# Mutating a nanobody against a HicB-like antitoxin

The target is a HicB-like antitoxin domain-containing protein from Peptostreptococcus russellii, possibly just one domain of it. The site combines strand, helix and loop residues, both nonpolar and charged.

Target sequence: MNGASRAYPTILKKTESGYSVFVPDLNIEKEGRDIASALSIVKESIKKMVLKCNKEGIKIPYPHSKKFEHNKDDILTLVEINFKDLMS

Starting binder, a 122-residue nanobody: QVQLQESGGGLVQAGGSLRLSCAASGTISFLAIRGWYRQAPGKERELVASIRNFEPPNYADSVKGRFTISRDNAKNTVYLQMNSLKPEDTAVYYCAVREPYDYSRGRRPDYWGQGTQVTVSS

Modelled complex:
């Protein structure tokens, strides 16, 4: 909950070669060949961002996007990041 | 408000090199993506290279190994070193910034430069 983990709203869109994954609050967009790989790739990008922010003393935006444009076929989910495990 | 100004374009022979610069005014967030796009006559604008603070640069397959994007945070400037230029690299090159957003445009850059012409002759 507070300070231990955060869940970021995440949009997956079908592409010609797989899925794109976008995390609006963090401005992170990745692609994978399937949903599982796209989510794994975006989680790794978030981890890199968190480590860099921690090293430089930069605050990490909280999840606050409640509404964002999406199509009927888009997949809306949450990507959970446990900051305690990353910061230790 | 962020304003972007490209420089360094011009005419060069095939096999040559150019270095583009994109100076920015205003504050660019830590989470922003800075990039170079290009548009050749009759074609859509395409991403060439992009850079952000926590990952290695990203490159289009067509330029990988020949182009290098870099940054100078003190000067608020991003560069594109273009080596081994080919006639197919001829285009207007634009720098751009995509900020995190809370409501509007999807995943397009929020700020664009005016563009600089790069012409590669045979």
């Amino acid at each position: 909950m507070n300070g231990a983990s955060r869940a970021y709203p995440t949009i997956l869109k079908k592409t010609e070669s797989g899925y794109s994954v976008f995390v609006p609050d963090l401005n992170i967009e990745k692609e994978g060949r399937d949903i599982a790989s796209a989510l794994s790739i975006v989680k790794e990008s978030i981890k890199k961002m968190v480590l860099k922010c921690n090293k430089e003393g930069i605050k990490i935006p909280y999840p606050h996007s409640k509404k964002f444009e999406h199509n009927k076929d888009d997949i809306l989910t949450l990507v959970e990041i446990n900051f305690k495990d990353l910061m230790s | 408000q962020v304003q972007l100004q490209e420089s360094g374009g011009g005419l060069v022979q095939a096999g040559g090199s150019l270095r583009l610069s994109c100076a920015a005014s205003g504050t660019i967030s830590f989470l922003a993506i800075r990039g170079w796009y290009r548009q050749a006559p009759g074609k859509e604008r395409e991403l060439v290279a992009s850079i952000r603070n926590f990952e290695p640069p990203n490159y289009a397959d067509s330029v990988k190994g020949r182009f290098t994007i870099s940054r100078d945070n003190a000067k608020n400037t991003v560069y594109l070193q273009m080596n081994s230029l080919k006639p197919e690299d001829t285009a207007v090159y634009y720098c751009a910034v995509r900020e995190p957003y809370d409501y509007s445009r999807g995943r397009r850059p929020d700020y664009w430069g005016q563009g600089t012409q790069v012409t590669v002759s045979s």

Numbering is sequential along each chain, rather than by an antibody scheme. All structures and binding changes here are computed by a model, and none is measured. Each step mutates the parent, meaning the best design so far.

## Step 1: L31K

Problem: Binder Leu31, in CDR1, packs against target Leu26, Met49 and Pro61 and makes a backbone hydrogen bond to Asn27. What does lysine do here?

Solution: Predicted binding is far weaker, and the parent stays. The model cannot place the variant reliably, probably because a charge is unwelcome in this nonpolar patch.

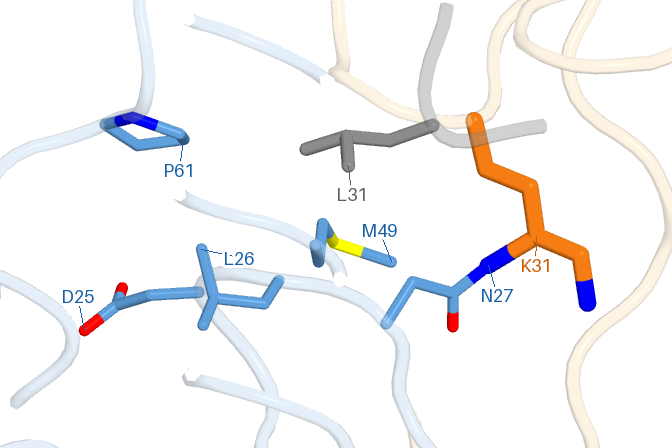
L31K near target Leu26, Met49 and Pro61, with the old side chain gray, the new one orange and target residues blue. Each close-up shows one of several predicted models, with close polar atoms joined by dashes; the text goes by what most predictions agree on, which may be fewer bonds.

## Step 2: P100S

Problem: Binder Pro100, in CDR3, rests against target Asn27. How does serine compare?

Solution: The modelled interaction gets much weaker, so proline remains. No dependable pose emerges. Proline's ring restricts the backbone, and serine may leave the loop less well shaped for the target.

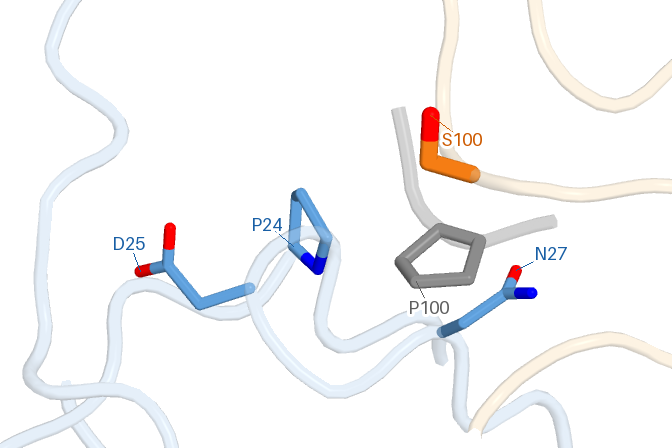
P100S beside target Pro24, Asp25 and Asn27.

## Step 3: F54E

Problem: Binder Phe54, in CDR2, lies against target Ile28, Lys48, Met49 and Lys52. What follows from a switch to glutamate?

Solution: The variant is less likely to bind, by the model, and is dropped. Its placement is uncertain. Glutamate could pair with the lysines, but covering their carbon chains and Met49 with a ring seems to matter more.

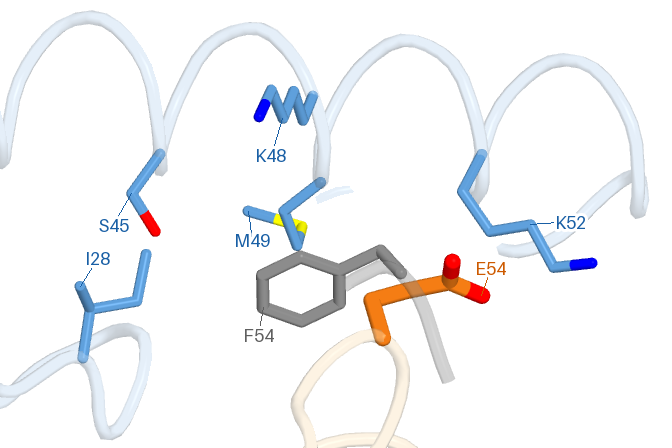
F54E with target Ile28, Lys48, Met49 and Lys52.

## Step 4: D102Y

Problem: Binder Asp102, in CDR3, has no lasting contact with the target. What does tyrosine change?

Solution: Predicted binding is about the same, and the parent stands. Tyr102 reaches target His64 and forms a backbone hydrogen bond to Ser65, but these contacts bring no evident benefit.

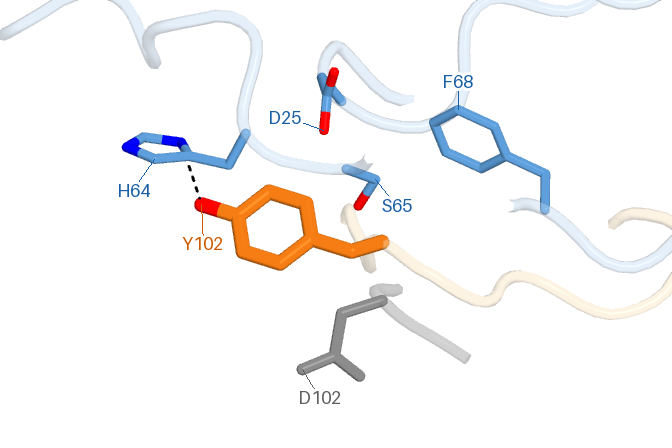
D102Y near target His64, Ser65 and Phe68.

## Step 5: F30A

Problem: Binder Phe30, in CDR1, touches target Lys52, Cys53 and Ile58. What happens with alanine?

Solution: The variant ties with the parent by the score and is not adopted. Ala30 retains only Ile58. Binder Phe54 leaves Ile28 and Met49, gaining Cys53 and a backbone hydrogen bond to Lys52, which may compensate for the missing ring.

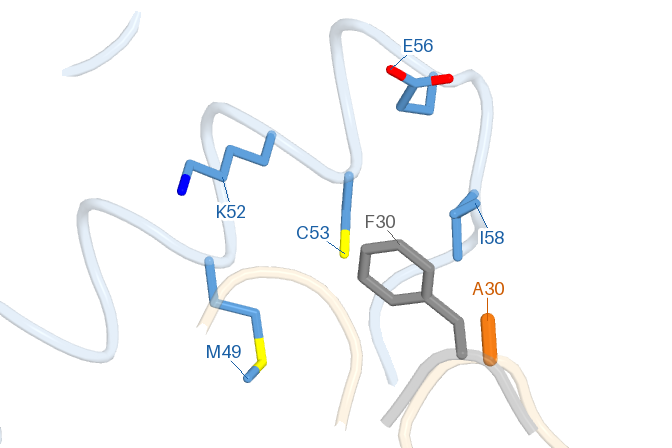
F30A with target Lys52, Cys53 and Ile58.

## Step 6: L31R

Problem: Binder Leu31 sits among target Leu26, Met49 and Pro61. How does arginine fare?

Solution: This mutation is expected to reduce affinity sharply, so leucine stays. No trustworthy pose results. As with lysine, a long, positive side chain appears ill suited to these nonpolar neighbours.

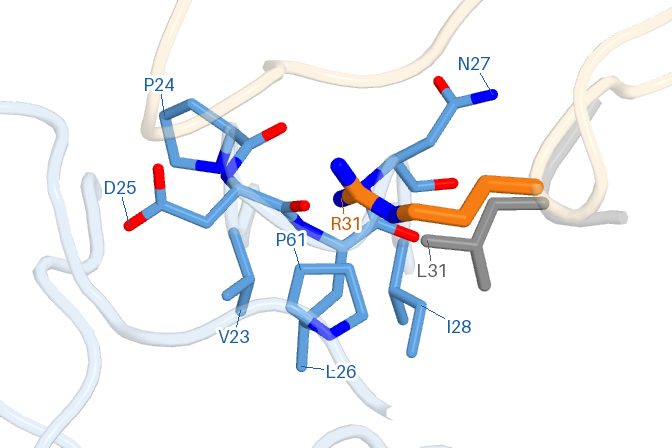
L31R laid onto the parent's pose, near target Leu26, Asn27 and Pro61.

## Step 7: P100G

Problem: What if binder Pro100, which contacts target Asn27, becomes glycine?

Solution: The variant is far inferior by the score and is discarded. The model settles on no clear arrangement. Glycine removes the ring's packing surface and frees the backbone, and either could be costly.

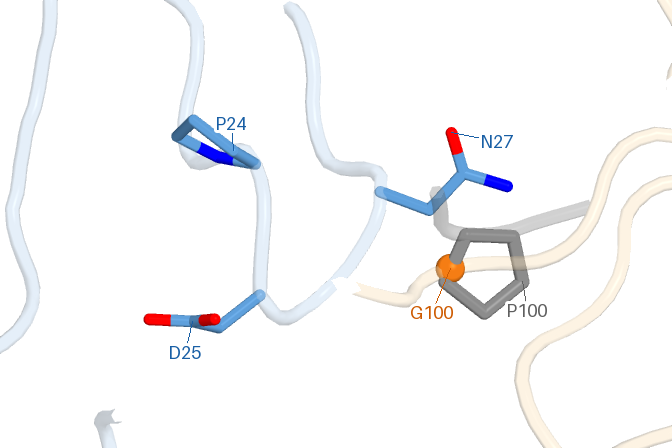
P100G near target Pro24, Asp25 and Asn27.

## Step 8: P100Q

Problem: Glutamine offers an amide in place of the binder Pro100 ring that meets target Asn27. What is the effect?

Solution: Predicted binding is weaker, and the parent is kept. Gln100 only grazes Asn27. Binder Tyr101 gains a backbone hydrogen bond to that residue, apparently too little to make up for losing proline's shape.

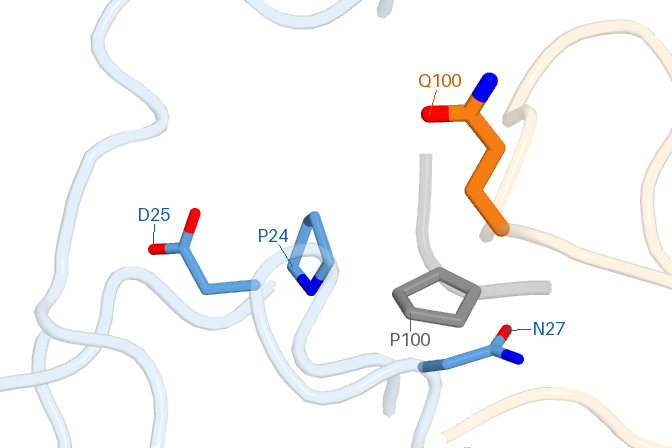
P100Q with target Pro24, Asp25 and Asn27.

## Step 9: R98K

Problem: Binder Arg98, in CDR3, hydrogen-bonds to target Asn27 through backbone and side chain, and forms a salt bridge with Glu29. How does lysine compare?

Solution: The modelled interaction gets weaker, so arginine stays. Lys98 holds only the backbone bond, and binder Phe30 loses target Lys52. Charge alone seems insufficient: arginine's longer reach and broad guanidinium group probably suit Glu29 better.

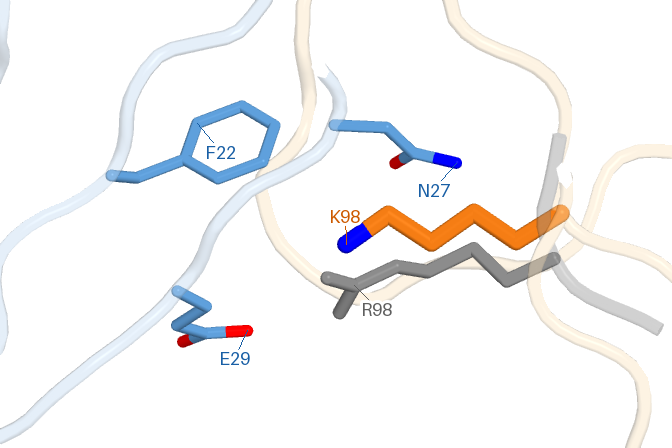
R98K beside target Phe22, Asn27 and Glu29.

## Step 10: F30V

Problem: Binder Phe30 leans on target Lys52, Cys53 and Ile58. What does valine do there?

Solution: Valine is expected to reduce affinity and is not retained. The pose is poorly defined. Since alanine is tolerated, lost bulk is an unlikely explanation; valine's branching next to the backbone may sit awkwardly in this loop.

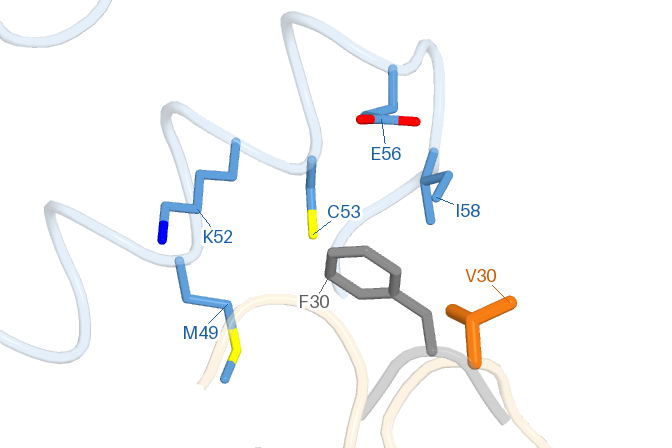
F30V near target Lys52, Cys53 and Ile58.

## Step 11: P100T

Problem: Threonine replaces binder Pro100 against target Asn27. How does the design respond?

Solution: It is much less likely to bind, by the model, leaving the parent in place. No reliable pose is found. Threonine is close to proline in size but presumably cannot reproduce its backbone constraint.

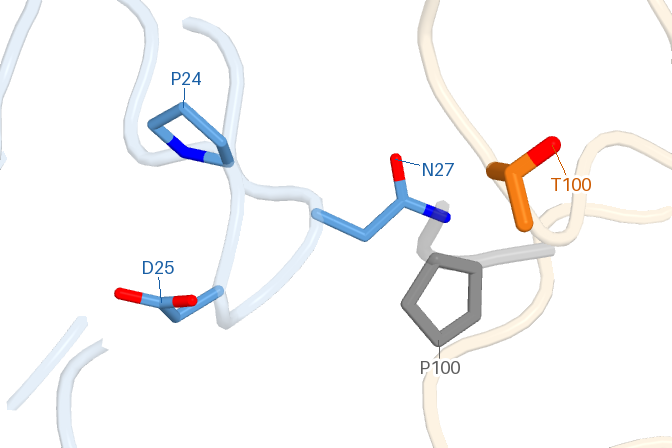
P100T beside target Pro24, Asp25 and Asn27.

## Step 12: R52D

Problem: Binder Arg52, in CDR2, hydrogen-bonds to the backbone of target Leu26 and Asn27. What does reversing its charge with aspartate do?

Solution: Predicted binding is stronger, and R52D becomes the parent. Asp52 has no persistent target contact. Binder Glu55 trades its hydrogen bond to Ser45 for a salt bridge with Lys48, and Phe54 exchanges Ile28 for Cys53. Removing arginine may let CDR2 settle better against the helix, even though binder Asp102 now lies near the like-charged target Asp25.

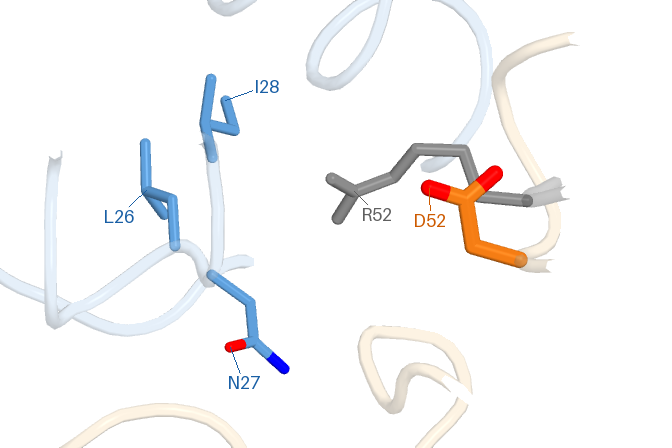
R52D with target Leu26, Asn27 and Ile28.

## Step 13: A32L

Problem: Binder Ala32, in CDR1, just brushes target Asn27. What comes of leucine here?

Solution: The modelled interaction gets far weaker, and the R52D parent stays. Leu32 is still only in slight contact with Asn27. Binder Tyr103 gains target His64 and Phe68, while Phe30 loses Glu56 and Arg98 loses its side-chain bond to Asn27. The added bulk may disturb the loops, though the contacts do not explain so large a drop.

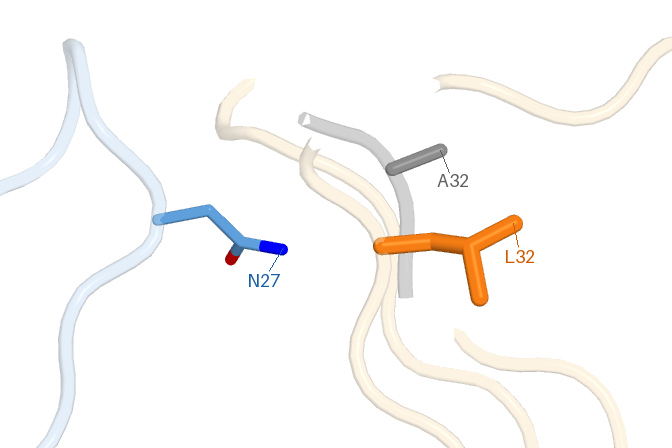
A32L next to target Asn27.

## Step 14: A32T

Problem: What if binder Ala32, at the fringe of target Asn27, becomes threonine?

Solution: Expected affinity is essentially unchanged, so alanine remains. Thr32 also scarcely reaches Asn27. Binder Glu55 and Tyr103 gain hydrogen bonds to target Ser45 and Asp25 respectively, while Ile33 and the Arg98 side chain let go of Asn27. These changes may cancel, and threonine is perhaps small enough to fit.

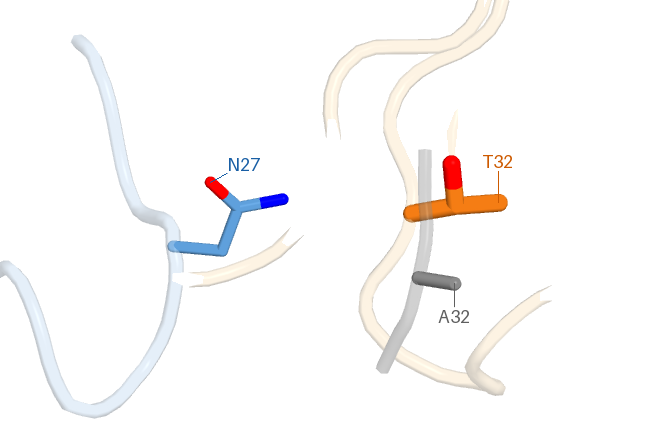
A32T next to target Asn27.

## Step 15: D110E

Problem: Binder Asp110, in CDR3, makes no regular contact with the target. What does the longer glutamate do?

Solution: The variant is superior by the score, making R52D+D110E the parent. Glu110 has no regular contact either, but the pose shifts. Binder Ile33 meets target Glu29, Glu55 regains Ser45, and Tyr103 hydrogen-bonds to Asp25 as Asp102 moves away from it. Arg98 loses its side-chain bond to Asn27, and Arg107 its packing on Glu29. The benefit is probably indirect, through the way CDR3 sits.

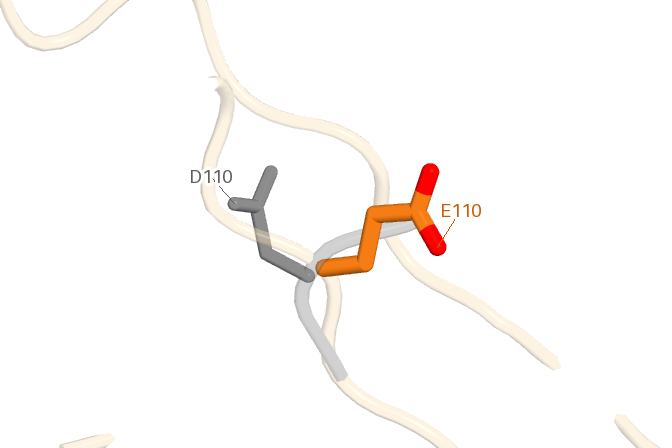
D110E, with the old binder laid onto the new pose and no target residue near enough to draw.

## Step 16: P100N

Problem: In this parent, binder Pro100 still packs against target Asn27. How does asparagine fare?

Solution: Predicted binding is much weaker, so the mutation is rejected. Asn100 hardly meets Asn27. Binder Arg98 and Glu99 gain hydrogen bonds to that residue, but Tyr101 loses its backbone bond with target Pro24, Ile33 loses Glu29, and Glu55 loses its salt bridge to Lys48. Without proline, the loop seems to sit less favorably.

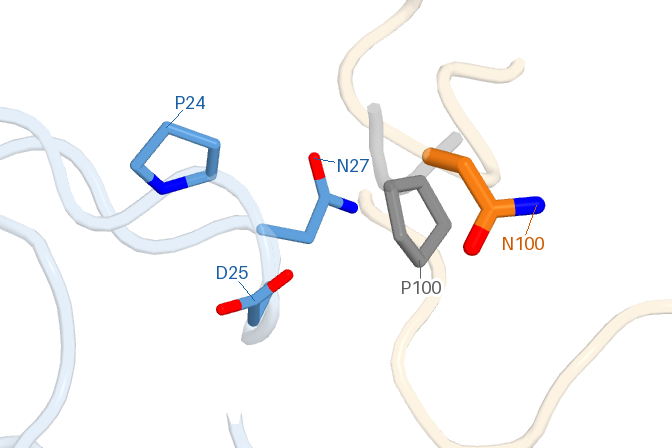
P100N with target Pro24, Asp25 and Asn27.

## Step 17: P100G

Problem: Glycine now replaces binder Pro100, beside target Asn27, in the R52D+D110E background. What is the result?

Solution: A large reduction in affinity is expected, and the parent stays. Gly100 makes only glancing contact with Asn27. Despite some gains elsewhere, binder Tyr101 and Tyr103 lose their hydrogen bonds to target Pro24 and Asp25, and Ile33 loses Glu29. This again suggests that proline positions its neighbours.

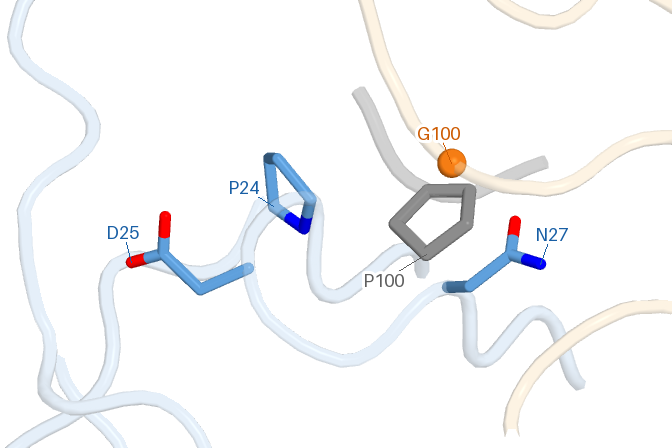
P100G beside target Pro24, Asp25 and Asn27.

## What this target wants from a binder

The best design is R52D+D110E. Its predicted binding is far stronger than that of the start, and its interface is modelled with moderate confidence.

Final sequence: QVQLQESGGGLVQAGGSLRLSCAASGTISFLAIRGWYRQAPGKERELVASIDNFEPPNYADSVKGRFTISRDNAKNTVYLQMNSLKPEDTAVYYCAVREPYDYSRGRRPEYWGQGTQVTVSS

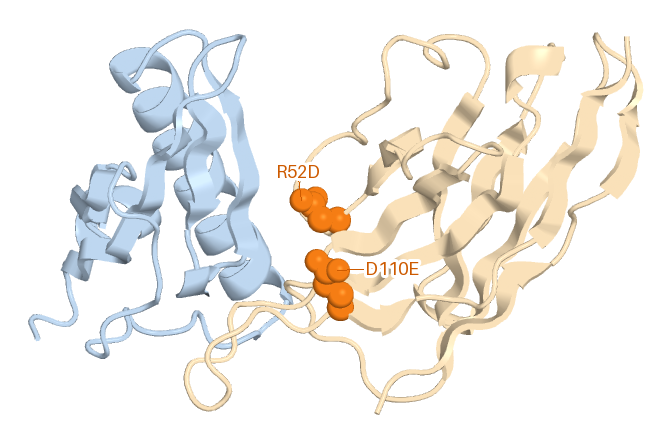
The final complex, with the target pale blue, the binder pale orange and the side chains changed by R52D+D110E as orange spheres.

The predictions favor nonpolar binder side chains around target Met49: leucine at 31, which also meets Pro61, and phenylalanine at 54, which also covers Lys52 and Cys53. Position 30 accepts phenylalanine or alanine. At target Asn27 and Glu29, they favor proline at 100 for loop shape and arginine at 98 for a salt bridge.

Other final contacts are not tested by mutation. Binder Glu55 pairs with target Lys30 and Lys48, Arg108 pairs with Glu29, and Tyr101 and Tyr103 engage Pro24, Asp25, His64 and Phe68. Asp52 and Glu110 appear to help indirectly, so residues without steady contacts deserve attention too.

The model disfavors positive charge at 31, glutamate at 54, valine at 30, leucine at 32, lysine at 98 and every tested replacement for Pro100.